The target is an SCP domain-containing protein from Drosophilinae flies, possibly just one domain of it. The binder is a 115-residue nanobody, numbered sequentially rather than by an antibody scheme.

Target sequence: MPTKQQSIPSTHARTPGPRGQDTKDNNERFLKEVFVATNKYRAMHGCPALTINNELNKLAQDWANHLRDKNAMSHRPNPKYGENIFLSGGMDVTGDLPVEMWYREIISYNFDKSDFTPTSGHFTQLIWKSCKEMGSGVARK

Starting design: QVQLQESGGGLVQPGGSLRLSCAASGSISSIKTLGWYRQPPGKQREWVATINKKGKTAYADSVKGRFAISRDNAKNTVYLQMNDLKPEDTAVYYCNAFRGYRASWGQGTQVTVSS

Co-folded model of the target and the binder:
């Protein structure tokens, strides 16, 4: 069946501690944590695991950089793919935290026992069963 | 953006109780998701409990039946009642508000469960 590409969110923090410095190693660790947490929650809902798509990574990173540079929190205009965004100011967070927070919002408002009806944009990106690929980006100040 | 200030942490014996409070600098009535996270020594921050705008609650398996989250919109305050505390509950507890894709955190309050 056709794959819906999913853009997974960017984060940025003001003055990070040792884990929050804008280095290649820190960013790779953060994005791996996003990936692992995403697939953890997908597995809990019977969704196929996502695989990484480098073009989606590039798109996500470009938007993360845009949000950092504009000090803004808005979705990409006219997006082609599902998109989650996240900001944490003044504190370092690991990549699993944005995913956890999106998941808890989704469950509290959208999930019920009889029918599953999405009412949040975060839901369609995180546990959409037909989605097969993801990308993510992180920008720091 | 809302500022959050936790209080109520301390040293308690196993089996004891504490109530954590989180005072917000502004109205919490419109905030969709309020919660508590904790960071045990040497571990990553982990989710403890959330409460949504309609008052629906959810808990991590490790605290179900022992902890209760509540929100008082009139006082702009979130609470975490912690009962039957165990050494494994020792952590810095962080209040969290999630609004407009932005996570706001308090500074944390230390809870130590030790005999």
């Amino acid at each position: 069946m056709p794959t819906k590409q999913q853009s997974i969110p960017s984060t940025h923090a003001r003055t990070p501690g040792p884990r929050g410095q804008d280095t290649k190693d820190n960013n790779e660790r953060f994005l791996k944590e996003v990936f692992v947490a995403t697939n953890k929650y997908r597995a809990m809902h019977g969704c196929p695991a996502l695989t990484i798509n480098n073009e989606l990574n590039k798109l996500a990173q470009d938007w993360a950089n845009h949000l950092r540079d504009k000090n803004a929190m808005s979705h990409r205009p006219n997006p082609k793919y599902g998109e989650n965004i996240f900001l944490s100011g003044g504190m370092d967070v690991t990549g699993d935290l944005p995913v956890e927070m999106w998941y808890r919002e989704i469950i509290s408002y959208n999930f019920d026992k009889s029918d599953f009806t999405p009412t949040s944009g975060h839901f369609t990106q995180l546990i959409w069963k037909s989605c097969k690929e993801m990308g993510s980006g992180v920008a720091r100040k | 953006q809302v500022q959050l200030q936790e209080s109520g942490g301390g040293l308690v014996q196993p089996g004891g109780s504490l109530r954590l409070s989180c005072a917000a600098s502004g109205s919490i009535s419109s905030i969709k998701t309020l919660g508590w996270y904790r960071q045990p020594p040497g571990k990553q921050r982990e989710w403890v409990a959330t409460i949504n705008k309609k008052g629906k609650t959810a808990y991590a398996d490790s605290v179900k039946g022992r902890f209760a989250i509540s929100r008082d919109n009139a006082k702009n305050t979130v609470y975490l009642q912690m009962n039957d505390l165990k050494p494994e509950d020792t952590a810095v507890y962080y209040c969290n508000a999630f609004r407009g894709y932005r996570a706001s955190w308090g500074q944390g309050t230390q809870v130590t469960v030790s005999s």

The target's site combines a helical stretch from Leu97 to Ser108, a strand from Ile85 to Gly89, and nearby residues including Met73, His75, Met91 and His122. All structures here, and all verdicts on whether binding rises, falls or holds, are computed rather than measured. Each round alters the current lead, the best binder so far, and is compared with it.

Problem 1. Should p.Ala58Leu, in CDR2, be avoided?

Solution. No, it boosts predicted binding. Ala58 has no lasting contact with the target, whereas the longer leucine reaches target Ile107. Pairing these two hydrophobic side chains probably shields both from water. The change enters the current lead.

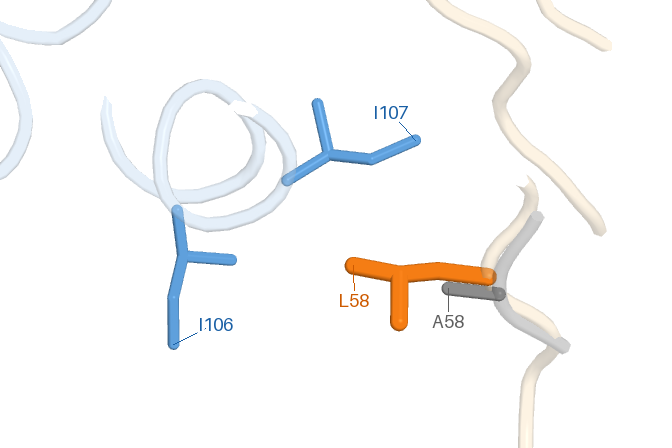
Close-up of p.Ala58Leu with target Ile106 and Ile107, showing the old side chain in gray, the new one in orange and target residues in blue. Dashes in these pictures mark polar contacts in a single prediction; the text counts only contacts that most of the models share.

Problem 2. After p.Leu58Glu, in CDR2, is the binder predicted to attach better than before?

Solution. No, it is predicted to attach far less well. Leu58 rests against target Ile107, but the glutamate variant has no reliably modelled position on the target, so its contacts are unknown. A charge is plausibly a poor partner for that nonpolar side chain. Leu58 stays.

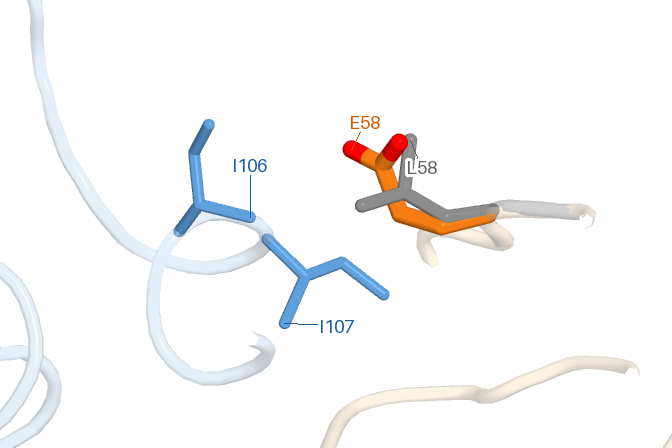
The p.Leu58Glu variant laid onto the earlier design's pose, with target Ile106 and Ile107.

Problem 3. True or false: compared with the current lead, p.Thr33Val in CDR1 alters predicted binding very little.

Solution. False; predicted binding deteriorates. Valine keeps threonine's branched shape and replaces its hydroxyl with a methyl group. Neither residue touches the target consistently, so the contacts leave the loss unexplained. The change is dropped.

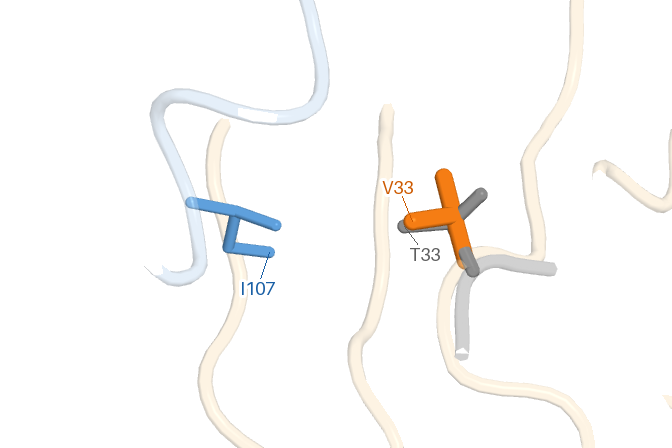
Close-up of p.Thr33Val with target Ile107.

Problem 4. Should p.Lys56Met, in CDR2, be avoided?

Solution. Yes, computed binding drops. Lysine and methionine both lie against target Ile107, lysine presumably through its hydrocarbon stem. Removing the charge brings no new partner, and the contacts do not reveal why it hurts. Lys56 is kept.

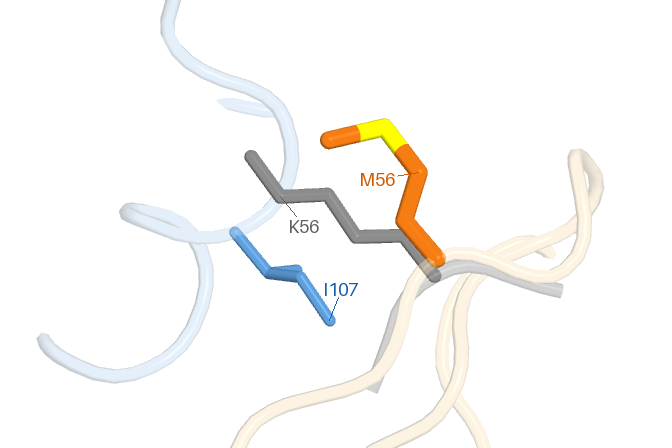
Close-up of p.Lys56Met with target Ile107.

Problem 5. Does the model have the binder attaching better after p.Phe98Leu, in CDR3?

Solution. No, it attaches less well in the model. The Phe98 ring nestles against target Phe86, Met101 and Trp102, while leucine holds only Met101. Being hydrophobic seems insufficient here, since a broad, flat ring can cover more of this partly aromatic patch. Phe98 remains.

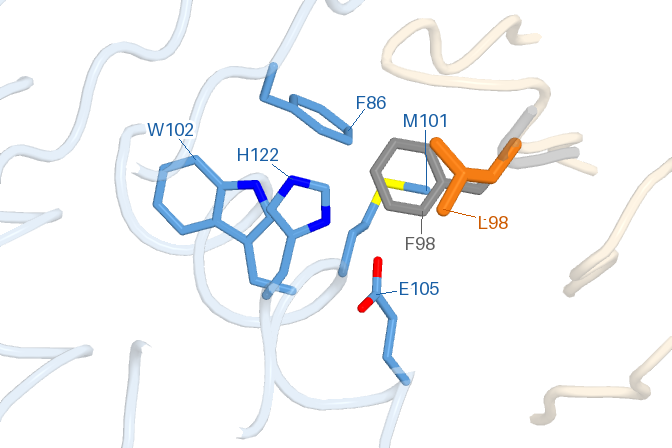
Close-up of p.Phe98Leu with target Phe86, Met101, Trp102, Glu105 and His122.

Problem 6. True or false: p.Ala103Val, in CDR3, makes little difference to predicted binding.

Solution. False; predicted binding improves. Ala103 touches target Phe86 and Met101 and forms a backbone hydrogen bond with target Leu87. Valine keeps these, reaches target Ser88 and adds a backbone bond to target Gly89. Valine favors extended backbones, which may help CDR3 pair with the target strand. Elsewhere, binder Tyr37 gains a hydrogen bond to target Glu100, and binder Trp105 leaves target Met101. Val103 is carried forward.

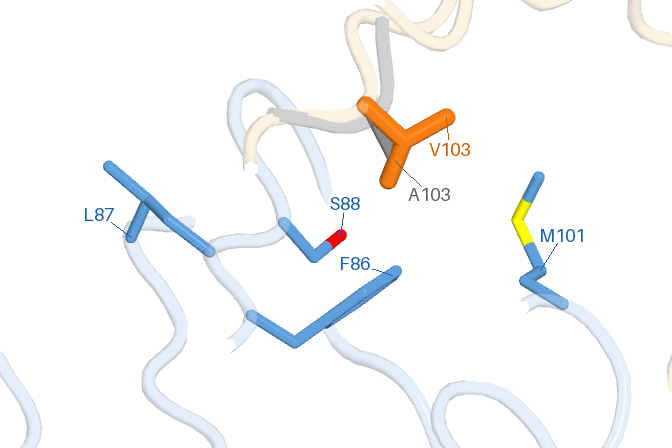
Close-up of p.Ala103Val with target Phe86, Leu87, Ser88 and Met101.

Problem 7. Should p.Phe98Tyr, in CDR3, be avoided?

Solution. Not necessarily; it is predicted to be neutral. The ring still meets target Phe86 and Met101, and tyrosine adds hydrogen bonds to target Glu105 and His122. The backbone of binder Gly100 also bonds to that histidine. These bonds may only repay the cost of taking polar groups out of water. The current lead keeps Phe98.

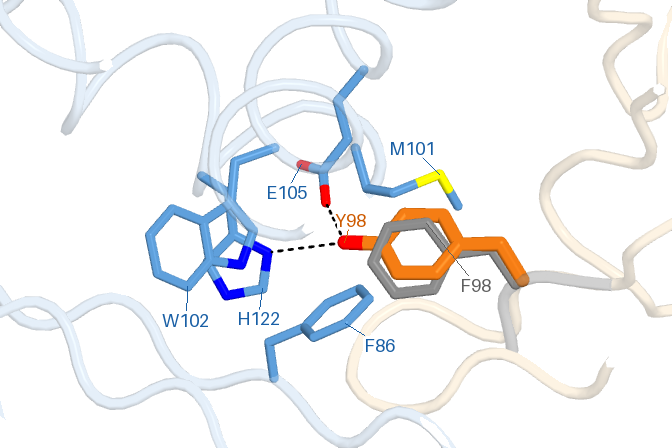
Close-up of p.Phe98Tyr with target Phe86, Met101, Trp102, Glu105 and His122.

Problem 8. With p.Thr33Leu in CDR1 and p.Arg102Ile in CDR3 together, is the binder expected to attach better?

Solution. Yes, it is expected to attach better. Thr33 only grazes target Ile107, whereas leucine settles against target Arg104 and Glu105, whose stems offer nonpolar surface. Ile102 keeps arginine's contact with target Leu87 and adds target Met73, both hydrophobic. Binder Tyr37 trades contact with target Glu100 for Met101. Either change could account for the gain, and both join the current lead.

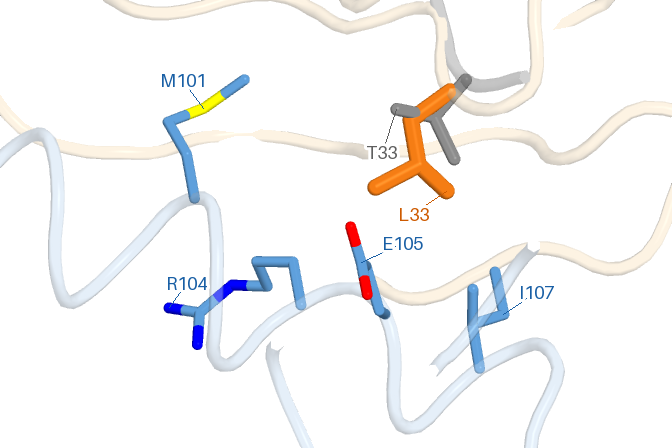
Close-up of p.Thr33Leu with target Met101, Arg104, Glu105 and Ile107.

Problem 9. True or false: p.Phe98Asn, in CDR3, leaves computed binding much as it is.

Solution. False; computed binding deteriorates sharply. The small, polar asparagine gives up target Phe86 and scarcely reaches Met101. The salt bridge from binder Lys32 to target Glu105 also disappears amid other shifts, suggesting that the ring steadies neighboring contacts too. Phe98 is retained.

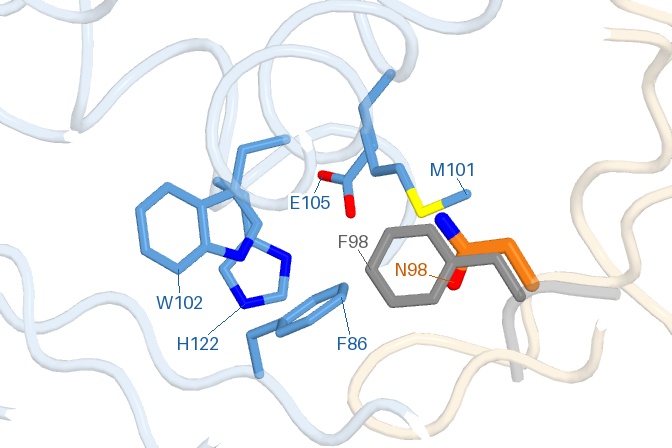
Close-up of p.Phe98Asn with target Phe86, Met101, Trp102, Glu105 and His122.

Problem 10. Should p.Thr50Tyr, in CDR2, be avoided?

Solution. Yes, predicted binding drops steeply. Thr50 just brushes target Arg104 and Ile107, while tyrosine presses on target Met101 and Arg104. However, the Lys32 salt bridge breaks, binder Tyr37 loses target Met101, and binder Asn52 loses target Ile107. The bulky ring probably displaces a fit that was already close. Thr50 stays.

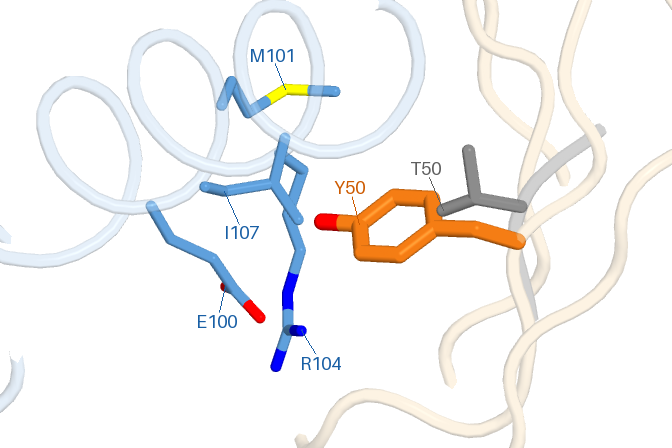
Close-up of p.Thr50Tyr with target Glu100, Met101, Arg104 and Ile107.

Problem 11. After p.Lys32Tyr in CDR1 and p.Tyr101Trp in CDR3, is attachment predicted to be better?

Solution. No, it is predicted to be much poorer. Tyr32 still touches target Thr119 but, lacking a charge, cannot form the salt bridge with target Glu105. Trp101 keeps target Met73, His75 and Ile85 and the backbone bond to Leu87. It gains target Ser74, but loses His122 and the hydrogen bond to His75. Each change removes a polar link, so the blame cannot be assigned to one. Neither is kept.

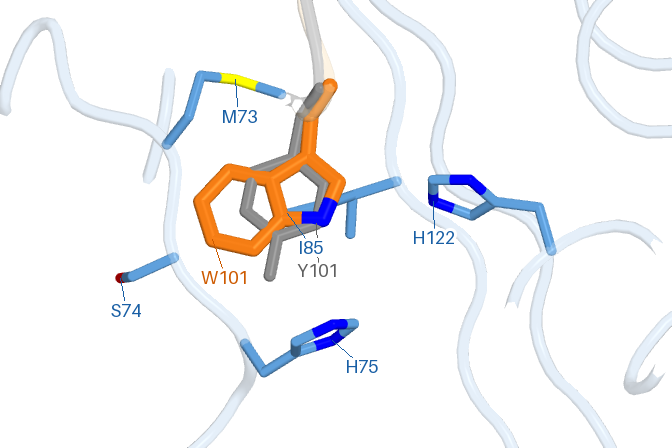
Close-up of p.Tyr101Trp with target Met73, Ser74, His75, Ile85 and His122.

Problem 12. True or false: p.Asn96Arg, at the base of CDR3, hardly affects predicted binding.

Solution. False; predicted binding deteriorates greatly. Asn96 sits at the edge of contact with target Met101, and the arginine variant yields no trustworthy model of the complex. A long, charged side chain may not fit beside this hydrophobic residue, though no contacts are available to confirm that. Asn96 remains.

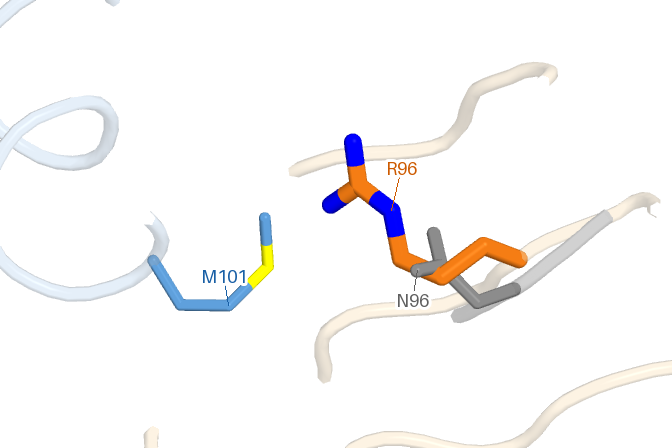
Close-up of p.Asn96Arg with target Met101.

Problem 13. Should p.Leu33Gly, in CDR1, be avoided?

Solution. Yes, modelled binding falls a long way. Without a side chain, position 33 loses its hold on target Arg104 and Glu105. The Lys32 salt bridge goes too, as do the links from binder Asn52 to target Ile107 and Ser108, and new contacts elsewhere fail to compensate. Leucine's reach seems to matter, and glycine may also loosen the loop. Leu33 is kept.

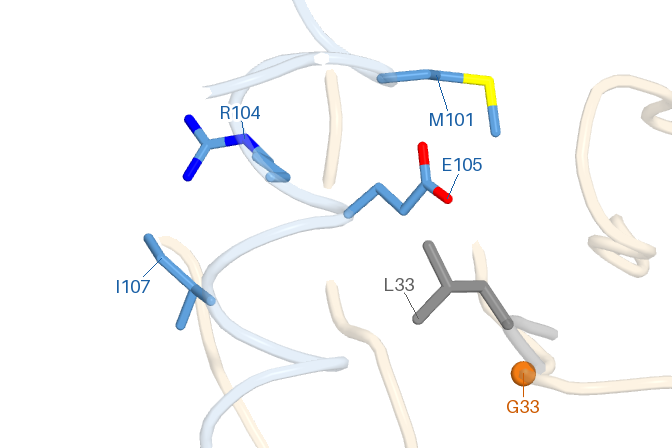
Close-up of p.Leu33Gly with target Met101, Arg104, Glu105 and Ile107.

Problem 14. Is the binder expected to attach better after p.Val103Gln, in CDR3?

Solution. No, it is expected to attach much less well. Glutamine preserves both backbone bonds and the contacts with target Phe86 and Ser88, but touches target Leu97 in place of Met101. Binder Arg45 loses target Met91, and binder Trp105 loses target Val93. A long polar side chain apparently suits this hydrophobic space poorly, even with the strand pairing intact. Val103 stays.

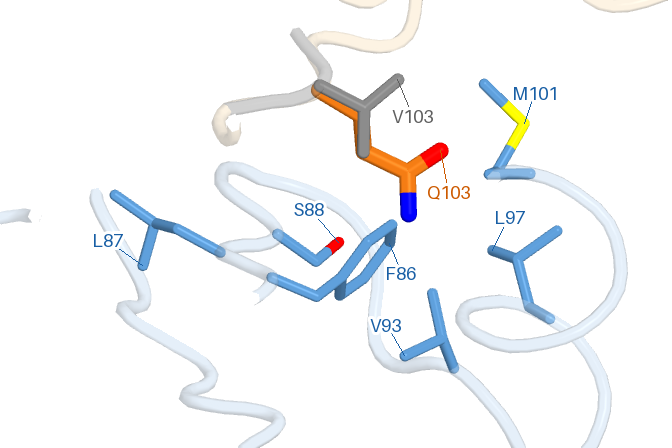
Close-up of p.Val103Gln with target Phe86, Leu87, Ser88, Val93, Leu97 and Met101.

Problem 15. True or false: p.Phe98Glu with p.Tyr101Ser, both in CDR3, has little effect on computed binding.

Solution. False; computed binding deteriorates markedly. Glu98 abandons target Phe86 and Met101 and brings a negative charge near target Glu105, likely causing repulsion. Ser101 keeps the backbone bond to target Leu87 and forms hydrogen bonds with target His122 and the Ile85 backbone, but loses Met73 and His75. Two rings vanish at once, so their separate costs are unknown. Both changes are discarded.

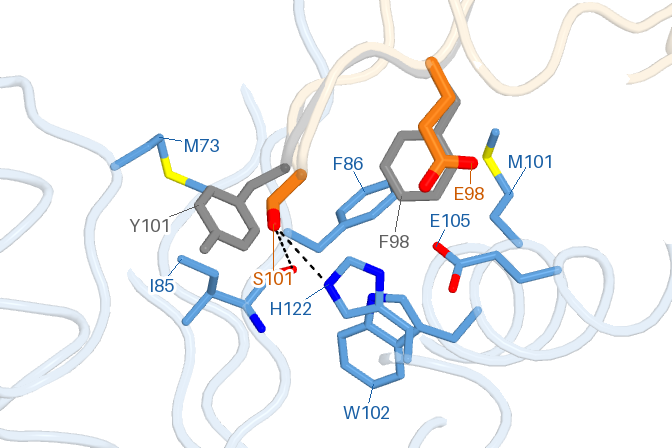
Close-up of p.Tyr101Ser and p.Phe98Glu with target Met73, Ile85, Phe86, Met101, Trp102, Glu105 and His122.

Problem 16. Should p.Ile102Val, in CDR3, be avoided?

Solution. Not necessarily; the prediction is neutral. Valine, one carbon shorter, stays against target Leu87 but no longer reaches target Met73, so that contact appears to contribute little. The current lead retains Ile102.

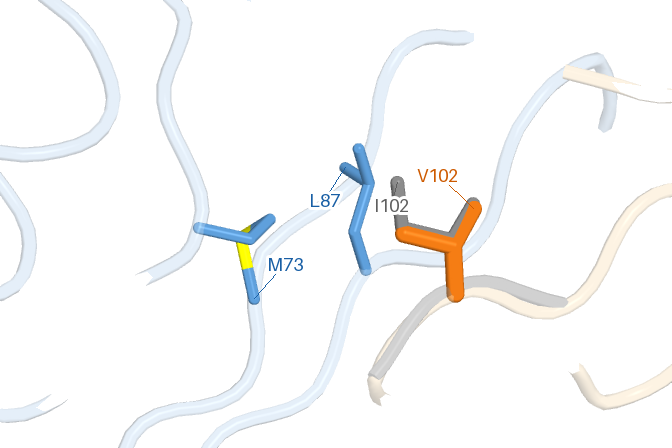
Close-up of p.Ile102Val with target Met73 and Leu87.

Problem 17. Do p.Phe98Asn and p.Val103Ser, both in CDR3, make the binder attach better in the model?

Solution. No, it attaches far less well in the model. Asn98 again loses target Phe86 and only skims Met101. Ser103 holds both of those residues and its backbone bonds, but lets go of target Ser88, while binder Leu33 loses target Arg104. Since p.Phe98Asn alone causes a large predicted loss, serine's own effect is uncertain. Neither change is adopted.

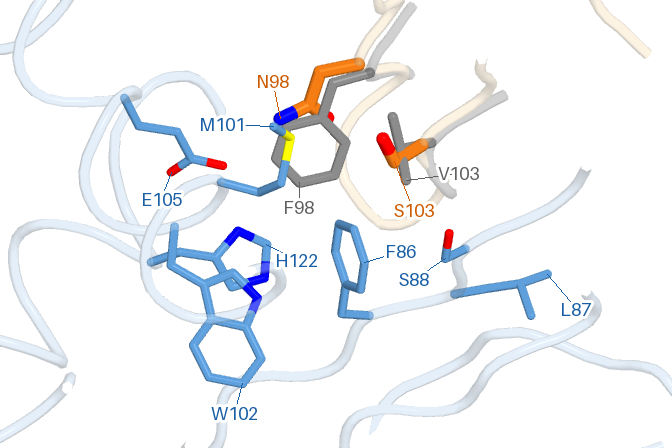
Close-up of p.Val103Ser and p.Phe98Asn with target Phe86, Leu87, Ser88, Met101, Trp102, Glu105 and His122.

The best design overall comes from round 8 and carries p.Thr33Leu, p.Ala58Leu, p.Arg102Ile and p.Ala103Val. It is predicted to bind far better than the starting design, and its interface is modelled with confidence.

Final design: QVQLQESGGGLVQPGGSLRLSCAASGSISSIKLLGWYRQPPGKQREWVATINKKGKTLYADSVKGRFAISRDNAKNTVYLQMNDLKPEDTAVYYCNAFRGYIVSWGQGTQVTVSS

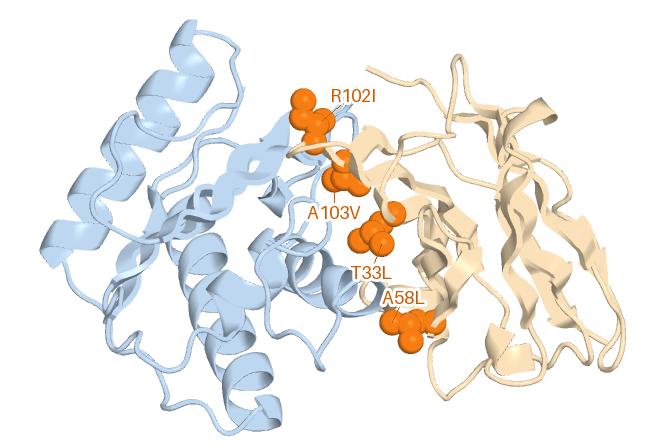
The whole final complex, with the target in pale blue, the binder in pale orange and side chains that differ from the start as orange spheres.

Against this target, the predictions favor a CDR3 whose backbone pairs with target Leu87 and Gly89. They favor an aromatic ring at binder position 98 over target Phe86 and Met101, a compact hydrophobic valine at 103, and isoleucine or valine at 102. Along the target helix, they favor leucine at binder position 33 against Arg104 and Glu105, and leucine at 58 against Ile107, with Lys56 retained beside it.

Binder Lys32, with its salt bridge, and Tyr101, with its bond to target His75, look worth keeping, although neither is tested alone. The untested framework residues Tyr37, Arg45, Trp47, Tyr94 and Trp105 complete the modelled interface around target Met91, Leu97, Met101 and Arg104. The predictions argue against glutamate at binder position 58, loss of the ring at 98, glycine or valine at 33, glutamine at 103, and bulky replacements such as tyrosine at 50 or arginine at 96.